Mutating an antibody Fv against a Spirosomataceae protein

An arginine stands among leucines on the first helix of the target, a large polyvalent protein-associated domain-containing protein from Spirosomataceae. That helix formed most of the site for the antibody Fv described here. Every structure and every verdict on binding came from computation, not measurement.

Target, possibly one domain of the full protein: MELSLLRRLARERVKQDLVLPNVGIYREELGAEIRFNMAGVKECINQPFDPYREKILLLIDGLEEALLNATYVGFTSQQNHNRQHVVGYHFFETRIGGKTAYFNVQLTVQNQNYLYSITESIRWETLEQKNT

Starting Fv: VH: EVKLHQSGAELVNPGASVKISCKAPGYTSKHDLYEWVKQRPGHGLEWIGEIFPHYGIINYNEKFKDKATFTADTSSNTAYMQLSSLTSDDSAVYYCAKDFFEYWGQGTTVTVSS VL: DIELTQSPSSMYASLGERVTITCKASQDIDKYLNWFQQKPGKSPKTLIYHTNILADGVPSRFSGSGSGQDYSLIISSLEFEDMGIYYCLQDKELPLTFGGGTKLELK

Backbone model:
């Protein structure tokens, strides 16, 4: 019940505040802005995550600040032939509900960066620009 | 069971406006969401739109964009829908619902005289 | 707009019978499908959120399933109080749209 309400609010809030006005969050490590689209919003909402409620609350309030303050971790190239529009993914470390989490930022062939998902873990062995 | 209380039935002339209230019991929340739904005999349910009062987010069904106006008063935990330029097609039962349809009002019958 | 087509539009069923009501969307709605019950003279009541999550106080004889464009509401053993009209609603995208309803009557 509450989660259905919160998912609805997160989707609408991010759409109206970030997607429709084409808001960008600048990151020096990228030399570019992280932007938002509805595909990434839906993926962030739909992926399993622990703690899930706190992830959804982050999407409602504080997403922009968390992206601005996240620590860059590195980049992995996309090797899936079914995703030819994707160059790879940048990862930024953050904390959600007291646990470590990662923003997964998709880099497209048009050289655009979009928040794609929020994950509990990353595959450290695949990073090309590891930041330890 | 928690119920929303809607204002009473309205009998109005064509071209008039009505304002339907929807009062929720209990506390306000920054996550409050009110939905508005129209039901005519033989037409089932139609979504008119919604309001998230705290965030100031309002979404109208395009079909009702020039017909309905949503407001809310968070201090009284009350949402409002104003229907304007009424015609016979606006005669219906109107429902409010809260928190993505978790709670429903009793309905408000609007009858537009011919 | 996403259209929802419910089947059947009306039906009769006996007490204790398993009842299945379907809702077909005009496009993939990714499990953003909800079910409501409206008894004669009453407001609608939410039964199921997001394909298969029962609302508070809804009896366990109600369940939902589906994916993509095809969704179902199931009543495992029909009871007298289950009479009324059932609606599906999609919240994948705006405007939110309801199905046309399924009237369920006891034999």
């Amino acid at each position: 019940m509450e989660l259905s309400l919160l998912r609805r609010l997160a989707r609408e809030r991010v759409k109206q505040d970030l997607v429709l006005p084409n808001v960008g969050i600048y990151r020096e490590e990228l030399g570019a802005e992280i932007r938002f689209n509805m595909a990434g919003v839906k993926e962030c909402i739909n992926q399993p995550f622990d703690p899930y409620r706190e992830k959804i609350l982050l999407l409602i309030d504080g997403l922009e600040e968390a992206l601005l303050n996240a620590t860059y971790v590195g980049f992995t190239s996309q090797q899936n032939h079914n995703r030819q529009h994707v160059v790879g993914y940048h990862f930024f470390e953050t904390r959600i509900g007291g646990k470590t989490a990662y923003f997964n930022v998709q880099l497209t062939v048009q050289n655009q960066n979009y928040l794609y998902s929020i994950t509990e873990s990353i595959r450290w062995e695949t990073l090309e620009q590891k930041n330890t | 069971e928690v119920k929303l209380h809607q204002s009473g039935a309205e009998l109005v002339n064509p071209g008039a406006s009505v304002k339907i209230s929807c009062k929720a019991p209990g506390y306000t929340s920054k996550h409050d969401l009110y939905e508005w739904v129209k039901q005519r005999p033989g037409h089932g349910l139609e979504w008119i739109g919604e309001i998230f009062p705290h965030y100031g987010i309002i979404n109208y069904n395009e079909k009702f964009k020039d017909k309905a106006t949503f407001t809310a008063d968070t201090s009284s935990n009350t949402a409002y829908m104003q229907l304007s330029s009424l015609t016979s097609d606006d005669s219906a039962v109107y429902y409010c619902a809260k928190d993505f349809f978790e709670y429903w009002g009793q309905g408000t019958t609007v009858t537009v005289s011919s | 707009d996403i259209e929802l087509t419910q089947s059947p539009s009306s039906m009769y069923a006996s007490l204790g019978e398993r009842v299945t009501i379907t809702c077909k969307a005009s496009q993939d709605i990714d499990k953003y499908l909800n079910w409501f019950q409206q008894k004669p003279g009453k407001s609608p009541k939410t039964l199921i959120y997001h394909t298969n999550i029962l609302a508070d106080g809804v009896p366990s004889r109600f369940s939902g399933s589906g994916s993509g464009q095809d969704y179902s509401l199931i009543i495992s053993s029909l009871e007298f109080e289950d009479m009324g009209i059932y609606y599906c609603l999609q919240d994948k995208e705006l405007p939110l749209t309801f199905g046309g309803g399924t009237k369920l009557e006891l034999k």

Numbering runs sequentially along each chain. Antibody residues are marked VH or VL, and unmarked residues belong to the target. At the start, the arginine, R8, formed a salt bridge with VH E50, while the VH loops lay against L5, L6 and L9. Each candidate was made from, and compared with, the best design so far, called the template.

1. VL Y32F removed the hydroxyl from a CDR-L1 tyrosine that hydrogen-bonded to N46. The candidate was a poorer predicted binder and was set aside. No reliable pose emerged, so its contacts could not be read. The hydrogen bond may have helped settle this particular Fv on the site.

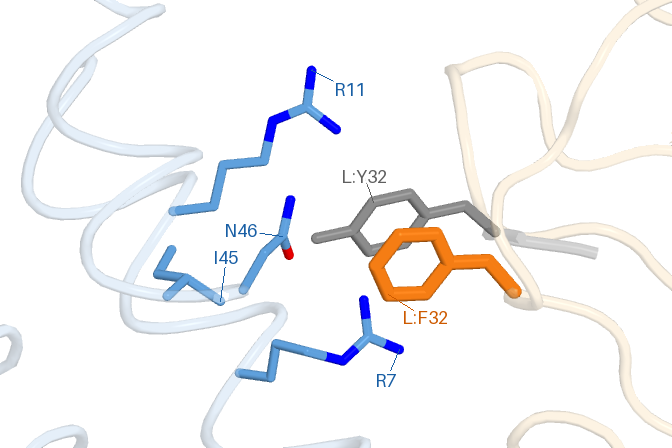
VL Y32F near target R7, R11, I45 and N46, with the old side chain gray, the new one orange and target residues blue. Each close-up shows one of several predicted models, with close polar atoms joined by dashes; the text counts only contacts that most of the models share.

2. VL L94D put an aspartate in CDR-L3, where leucine had only grazed R8, E12 and K15. Predicted affinity was much higher, and this became the template. The carboxylate formed salt bridges with R8 and R11, which lie about one helical turn apart. Pairing with both probably outweighed the nearby negative charge of E12. Elsewhere, VL Y49 gained a hydrogen bond to the M1 backbone, and VL D91 lost its backbone hydrogen bond to R11.

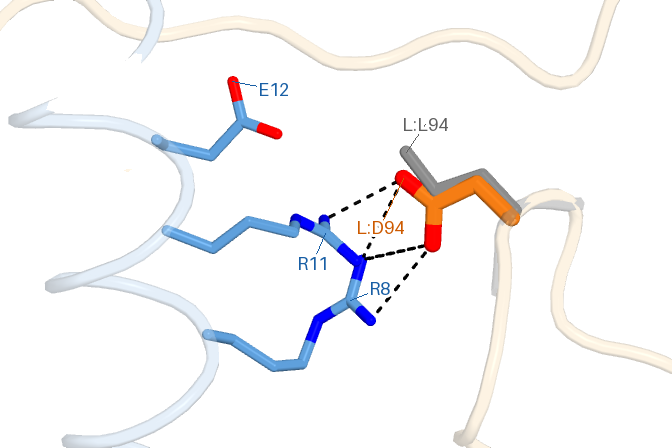
VL L94D with R8, R11 and E12, the old binder superposed on the new pose.

3. VH E50K and VH Y55Q changed CDR-H2 together. The glutamate had paired with R8, and the tyrosine had rested on L9 and R13. The combination was computed to be strongly unfavorable and was dropped. VH K50 formed a salt bridge with E12 but brought positive charge close to R8, and VL D94 lost its bridge to R11. VH Q55 kept only the L9 contact. Either the charge reversal or the missing ring could have been responsible.

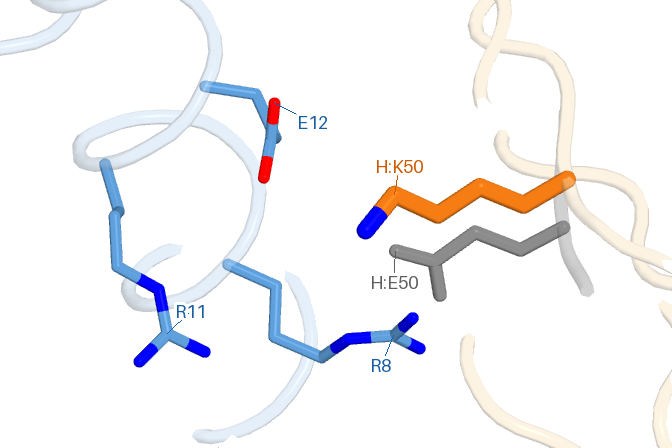
VH E50K with R8, R11 and E12.

4. VH N59R replaced a CDR-H2 asparagine hydrogen-bonded to E12, and VL Y49I replaced the framework tyrosine that lay against M1 and bonded to its backbone. Together they were expected to reduce affinity greatly, so the template stayed. The model could not place this Fv with confidence. An arginine might have been too long, or too near the target's own arginines, but this candidate could not separate the two mutations.

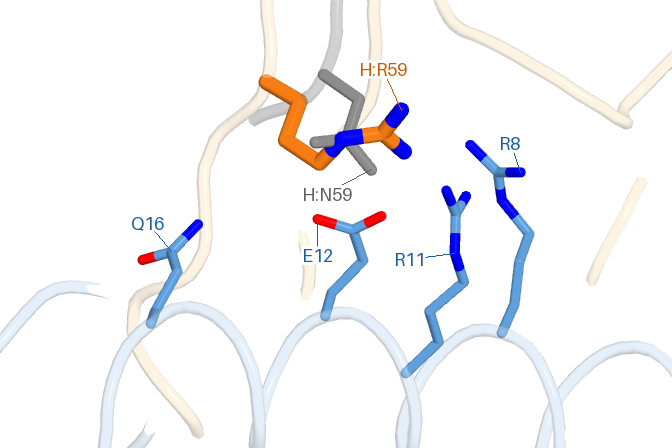
VH N59R with R8, R11, E12 and Q16.

5. VH I57L swapped one isomer for another at a CDR-H2 position lying against E12, R13 and Q16. The result was a better predicted binder and was carried forward. Leucine touched the same residues, while nearby VH Y55 left R13 and recovered its starting contacts with I60 and D61. Moving the side-chain branch farther from the backbone may have let the loop sit more comfortably on the helix.

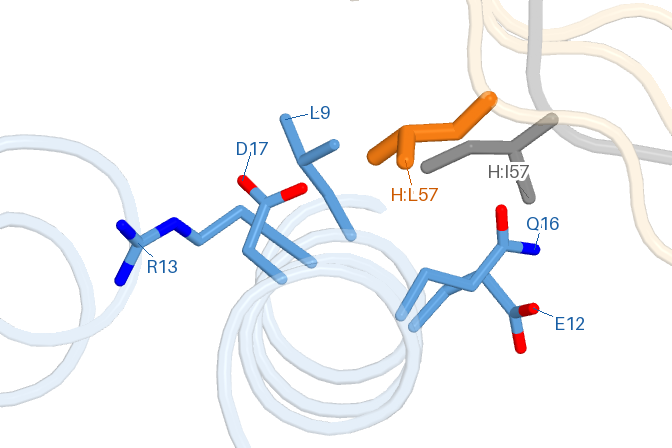
VH I57L with L9, E12, R13, Q16 and D17.

6. VH F100S took away a CDR-H3 ring that covered S4, L5 and R8. Predicted affinity was lower, and the serine was not kept. It still touched L5 and made a hydrogen bond to R8, but that arginine lost its salt bridge with VL D94 and gained one with VH E35. A large side chain here may have helped hold R8 toward the light chain.

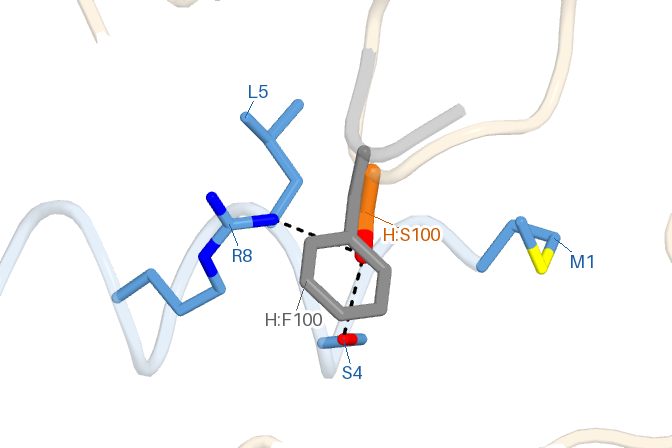
VH F100S with M1, S4, L5 and R8.

7. VH D99N and VH F100R altered neighboring CDR-H3 residues. The aspartate had touched L5, and the phenylalanine S4, L5 and R8. The pair was expected to enhance affinity, and both entered the template. VH N99 stayed against L5. VH R100 kept the ring's partners and added a hydrogen bond to S4, despite lying close to the like charge of R8. VL Y32 lost its hydrogen bond to N46. Removing an acid beside a leucine and adding a bond to S4 were both plausible benefits, but neither was isolated.

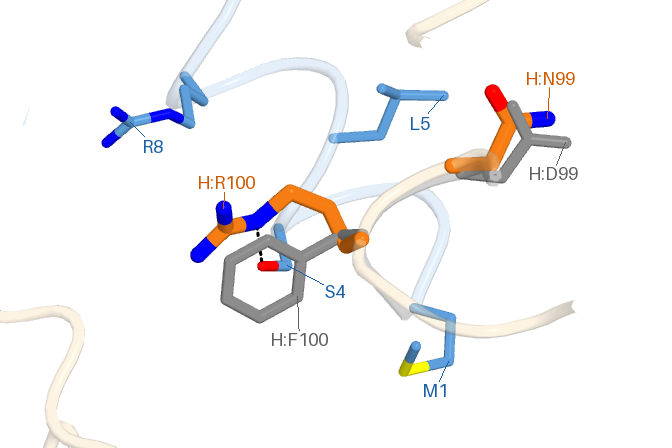
VH F100R and VH D99N with M1, S4, L5 and R8.

8. VH L57P introduced proline where leucine spanned E12, R13 and Q16. The mutation was computed to be unfavorable, and leucine remained. Proline touched E12 and R13 but no longer Q16. Its shorter reach or its constraint on the backbone could have been the cost. Isoleucine had reached Q16 and also trailed leucine, so shape seemed to matter as well as length.

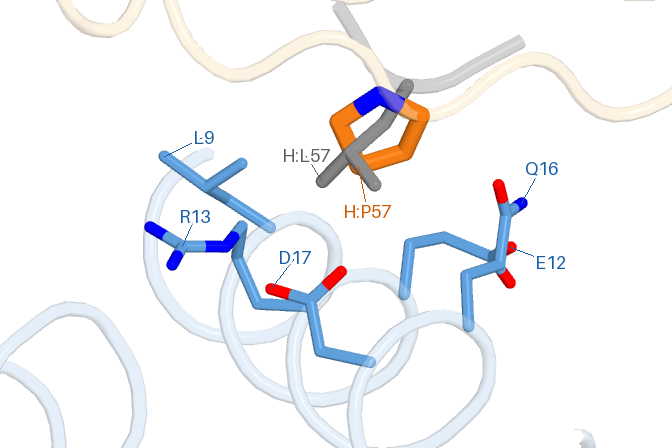
VH L57P with L9, E12, R13, Q16 and D17.

9. VH F52Y added a hydroxyl to the CDR-H2 ring that sat against R8, L9 and E12. This was expected to hurt binding and was discarded. Tyrosine retained L9 and E12 but lost R8, and VH N59 lay less closely against E12. The hydroxyl found no hydrogen-bond partner on the target and may have displaced a ring that already fitted.

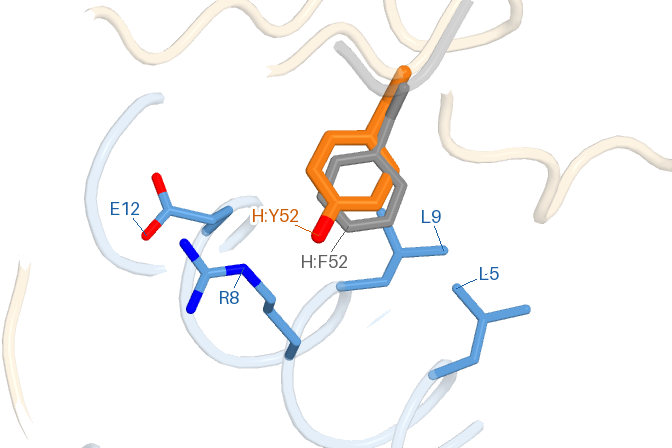
VH F52Y with L5, R8, L9 and E12.

10. VL D94L restored the original leucine in place of the aspartate bridging R8 and R11. The candidate was a far poorer predicted binder, so the aspartate stayed. No dependable pose was obtained. Leucine cannot pair with either arginine, and the result agreed with candidate 2: even after the VH changes, the interface appeared to rely on this charge.

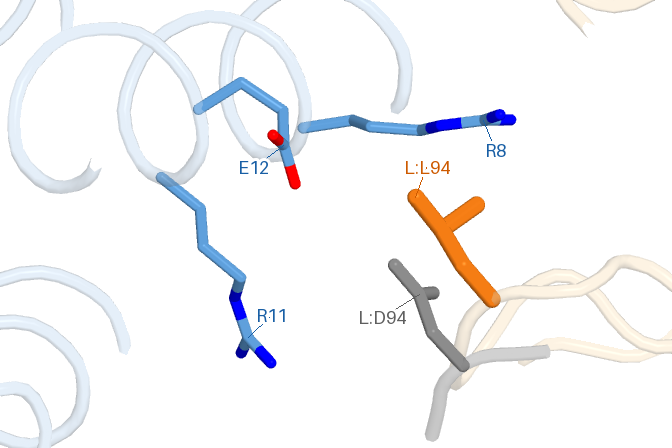
VL D94L with R8, R11 and E12.

11. VH R100A shortened the arginine that bonded to S4 and lay along L5 and R8. Predicted affinity fell, and the template was unchanged. Alanine still touched S4 and L5 but lost the hydrogen bond and the R8 contact. As with serine in candidate 6, R8 gave up VL D94 and paired with VH E35. The same shift with both small residues supported the idea that bulk here positioned R8.

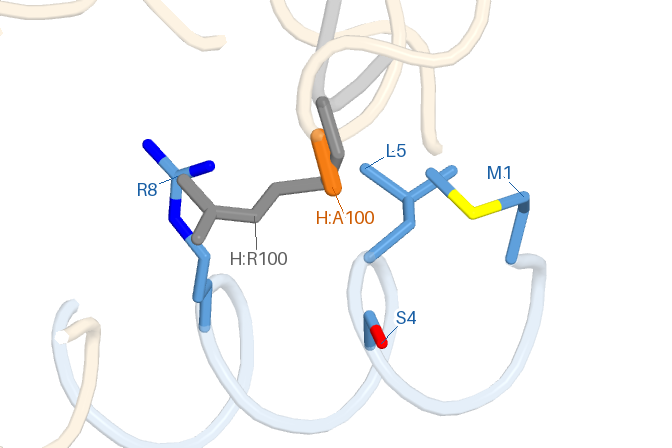
VH R100A with M1, S4, L5 and R8.

12. VL Y32F was tried on the current template, where the tyrosine hydrogen-bonded to R7 rather than N46. Predicted affinity was about the same, and tyrosine was retained. Phenylalanine only brushed R7, so that hydrogen bond seemed dispensable. The contrast with candidate 1 suggested that the hydroxyl's value depended on its partner or on how well the rest of the interface held.

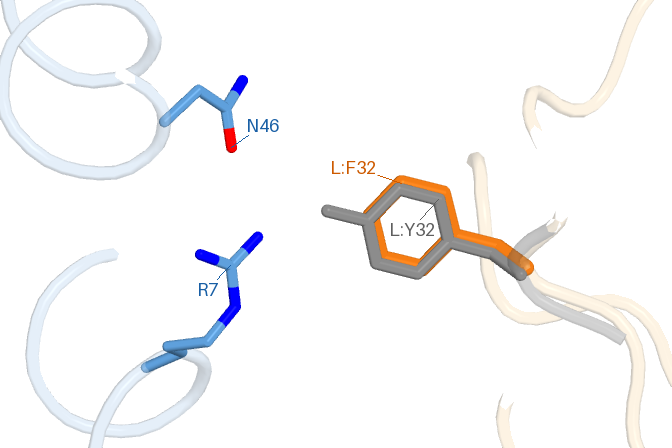
VL Y32F with R7 and N46.

13. VL Y49I was made alone, removing the tyrosine that touched M1 and hydrogen-bonded to its backbone. It was computed to be essentially neutral and was not adopted. Isoleucine kept contact with M1 without the hydrogen bond, and VH E102 lost touch with M1. Contacts at this end of the target probably contributed little. That cast suspicion on VH N59R in candidate 4, although the template had changed since then.

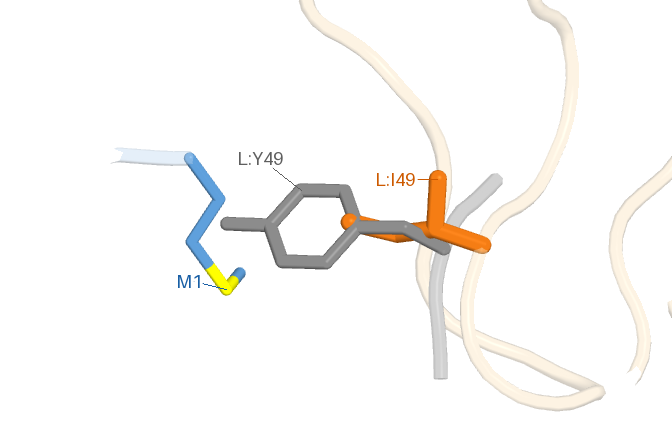
VL Y49I with M1.

14. VH H31F exchanged a CDR-H1 histidine, resting on L6 and L9, for a nonpolar ring. The mutation was expected neither to help nor to hurt, and histidine stayed. Phenylalanine kept both contacts and also reached the target's L57, while VH N59 lay less closely against E12. Either ring apparently covered this leucine patch adequately.

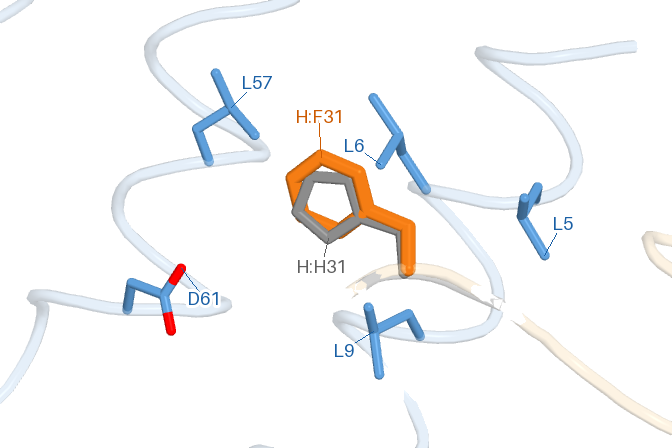
VH H31F with L5, L6, L9, L57 and D61.

15. VH H31N placed a small amide at the same position over L6 and L9. It gave a poorer predicted binder and was left behind. Asparagine still touched both leucines, so the contacts alone did not explain the decline. A polar amide probably covered their nonpolar surface less well than a ring.

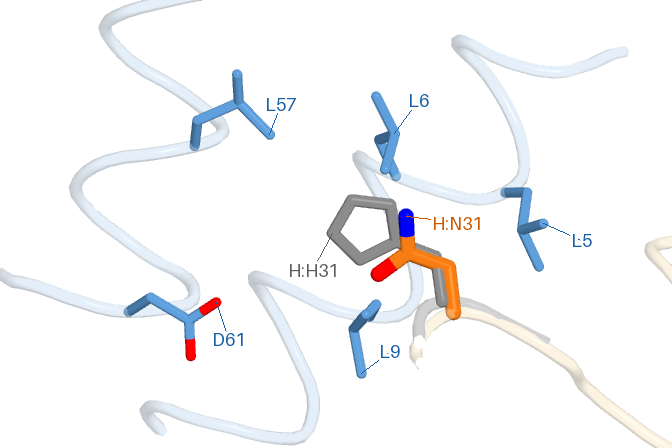
VH H31N with L5, L6, L9, L57 and D61.

16. VH L33F enlarged a CDR-H1 leucine that met L5. Predicted affinity was much lower, and the mutation was rejected. Phenylalanine still met L5, but VH R100 lost both its contact and its hydrogen bond with S4, and VH E50 no longer lay snugly against R8. The ring was probably too bulky and disturbed its neighbors at the center of the interface.

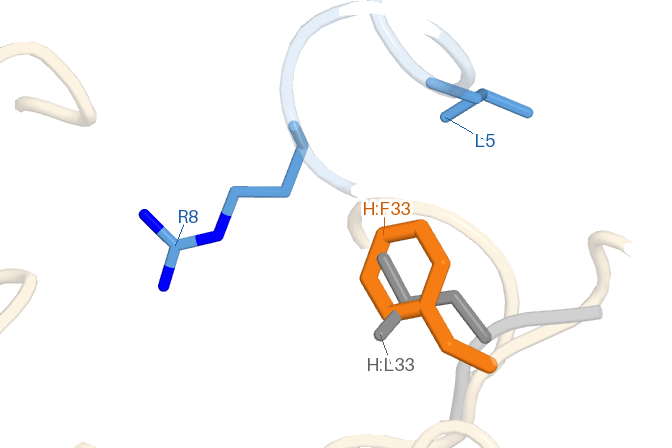
VH L33F with L5 and R8.

17. VH H31Q put a longer, flexible amide in place of the histidine on L6 and L9. The change was expected to reduce affinity and was not carried forward. Glutamine touched both leucines, while VH N59 loosened against E12. That loosening had also accompanied the neutral phenylalanine, so the missing ring, shared with asparagine, was the likelier explanation.

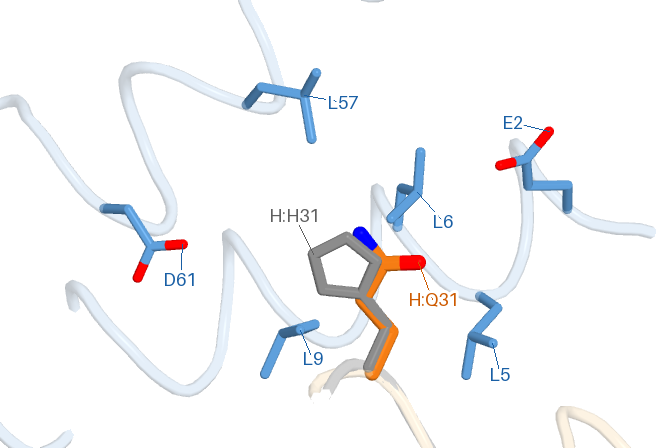
VH H31Q with E2, L5, L6, L9, L57 and D61.

The best design was candidate 7, carrying VL L94D, VH I57L, VH D99N and VH F100R. It had a confidently modelled interface and was a far better predicted binder than the starting Fv.

Final Fv: VH: EVKLHQSGAELVNPGASVKISCKAPGYTSKHDLYEWVKQRPGHGLEWIGEIFPHYGLINYNEKFKDKATFTADTSSNTAYMQLSSLTSDDSAVYYCAKNRFEYWGQGTTVTVSS VL: DIELTQSPSSMYASLGERVTITCKASQDIDKYLNWFQQKPGKSPKTLIYHTNILADGVPSRFSGSGSGQDYSLIISSLEFEDMGIYYCLQDKEDPLTFGGGTKLELK

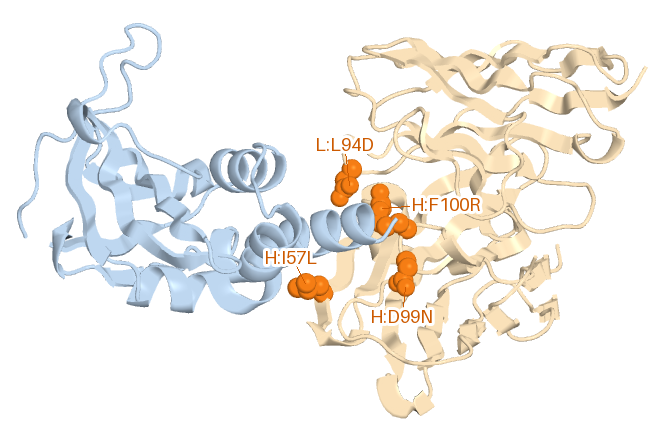
The final complex, with the target pale blue, the binder pale orange and side chains that differ from the start as orange spheres.

Above all, the predictions favored an acid at VL 94, placed to pair with both R8 and R11. Around R8 they also favored a large side chain at VH 100, with arginine reaching S4 and accompanied by asparagine at VH 99. Along the rest of the helix they preferred close-fitting side chains: leucine at VH 33 against L5, a histidine or phenylalanine ring at VH 31 over L6 and L9, phenylalanine at VH 52 across R8, L9 and E12, and leucine at VH 57 extending to Q16. VH E50, VH Y55 and VH N59 were changed only in pairs of mutations, so the case for keeping each was less certain.

The substitutions to avoid, by prediction, were leucine at VL 94, small residues at VH 100, amides at VH 31, phenylalanine at VH 33, tyrosine at VH 52 and proline at VH 57. Positive charge at VH 50 or VH 59 was suspect but unproven. Once the central contacts were in place, the peripheral hydrogen bonds from VL Y32 and VL Y49 could each be given up with little change in predicted affinity.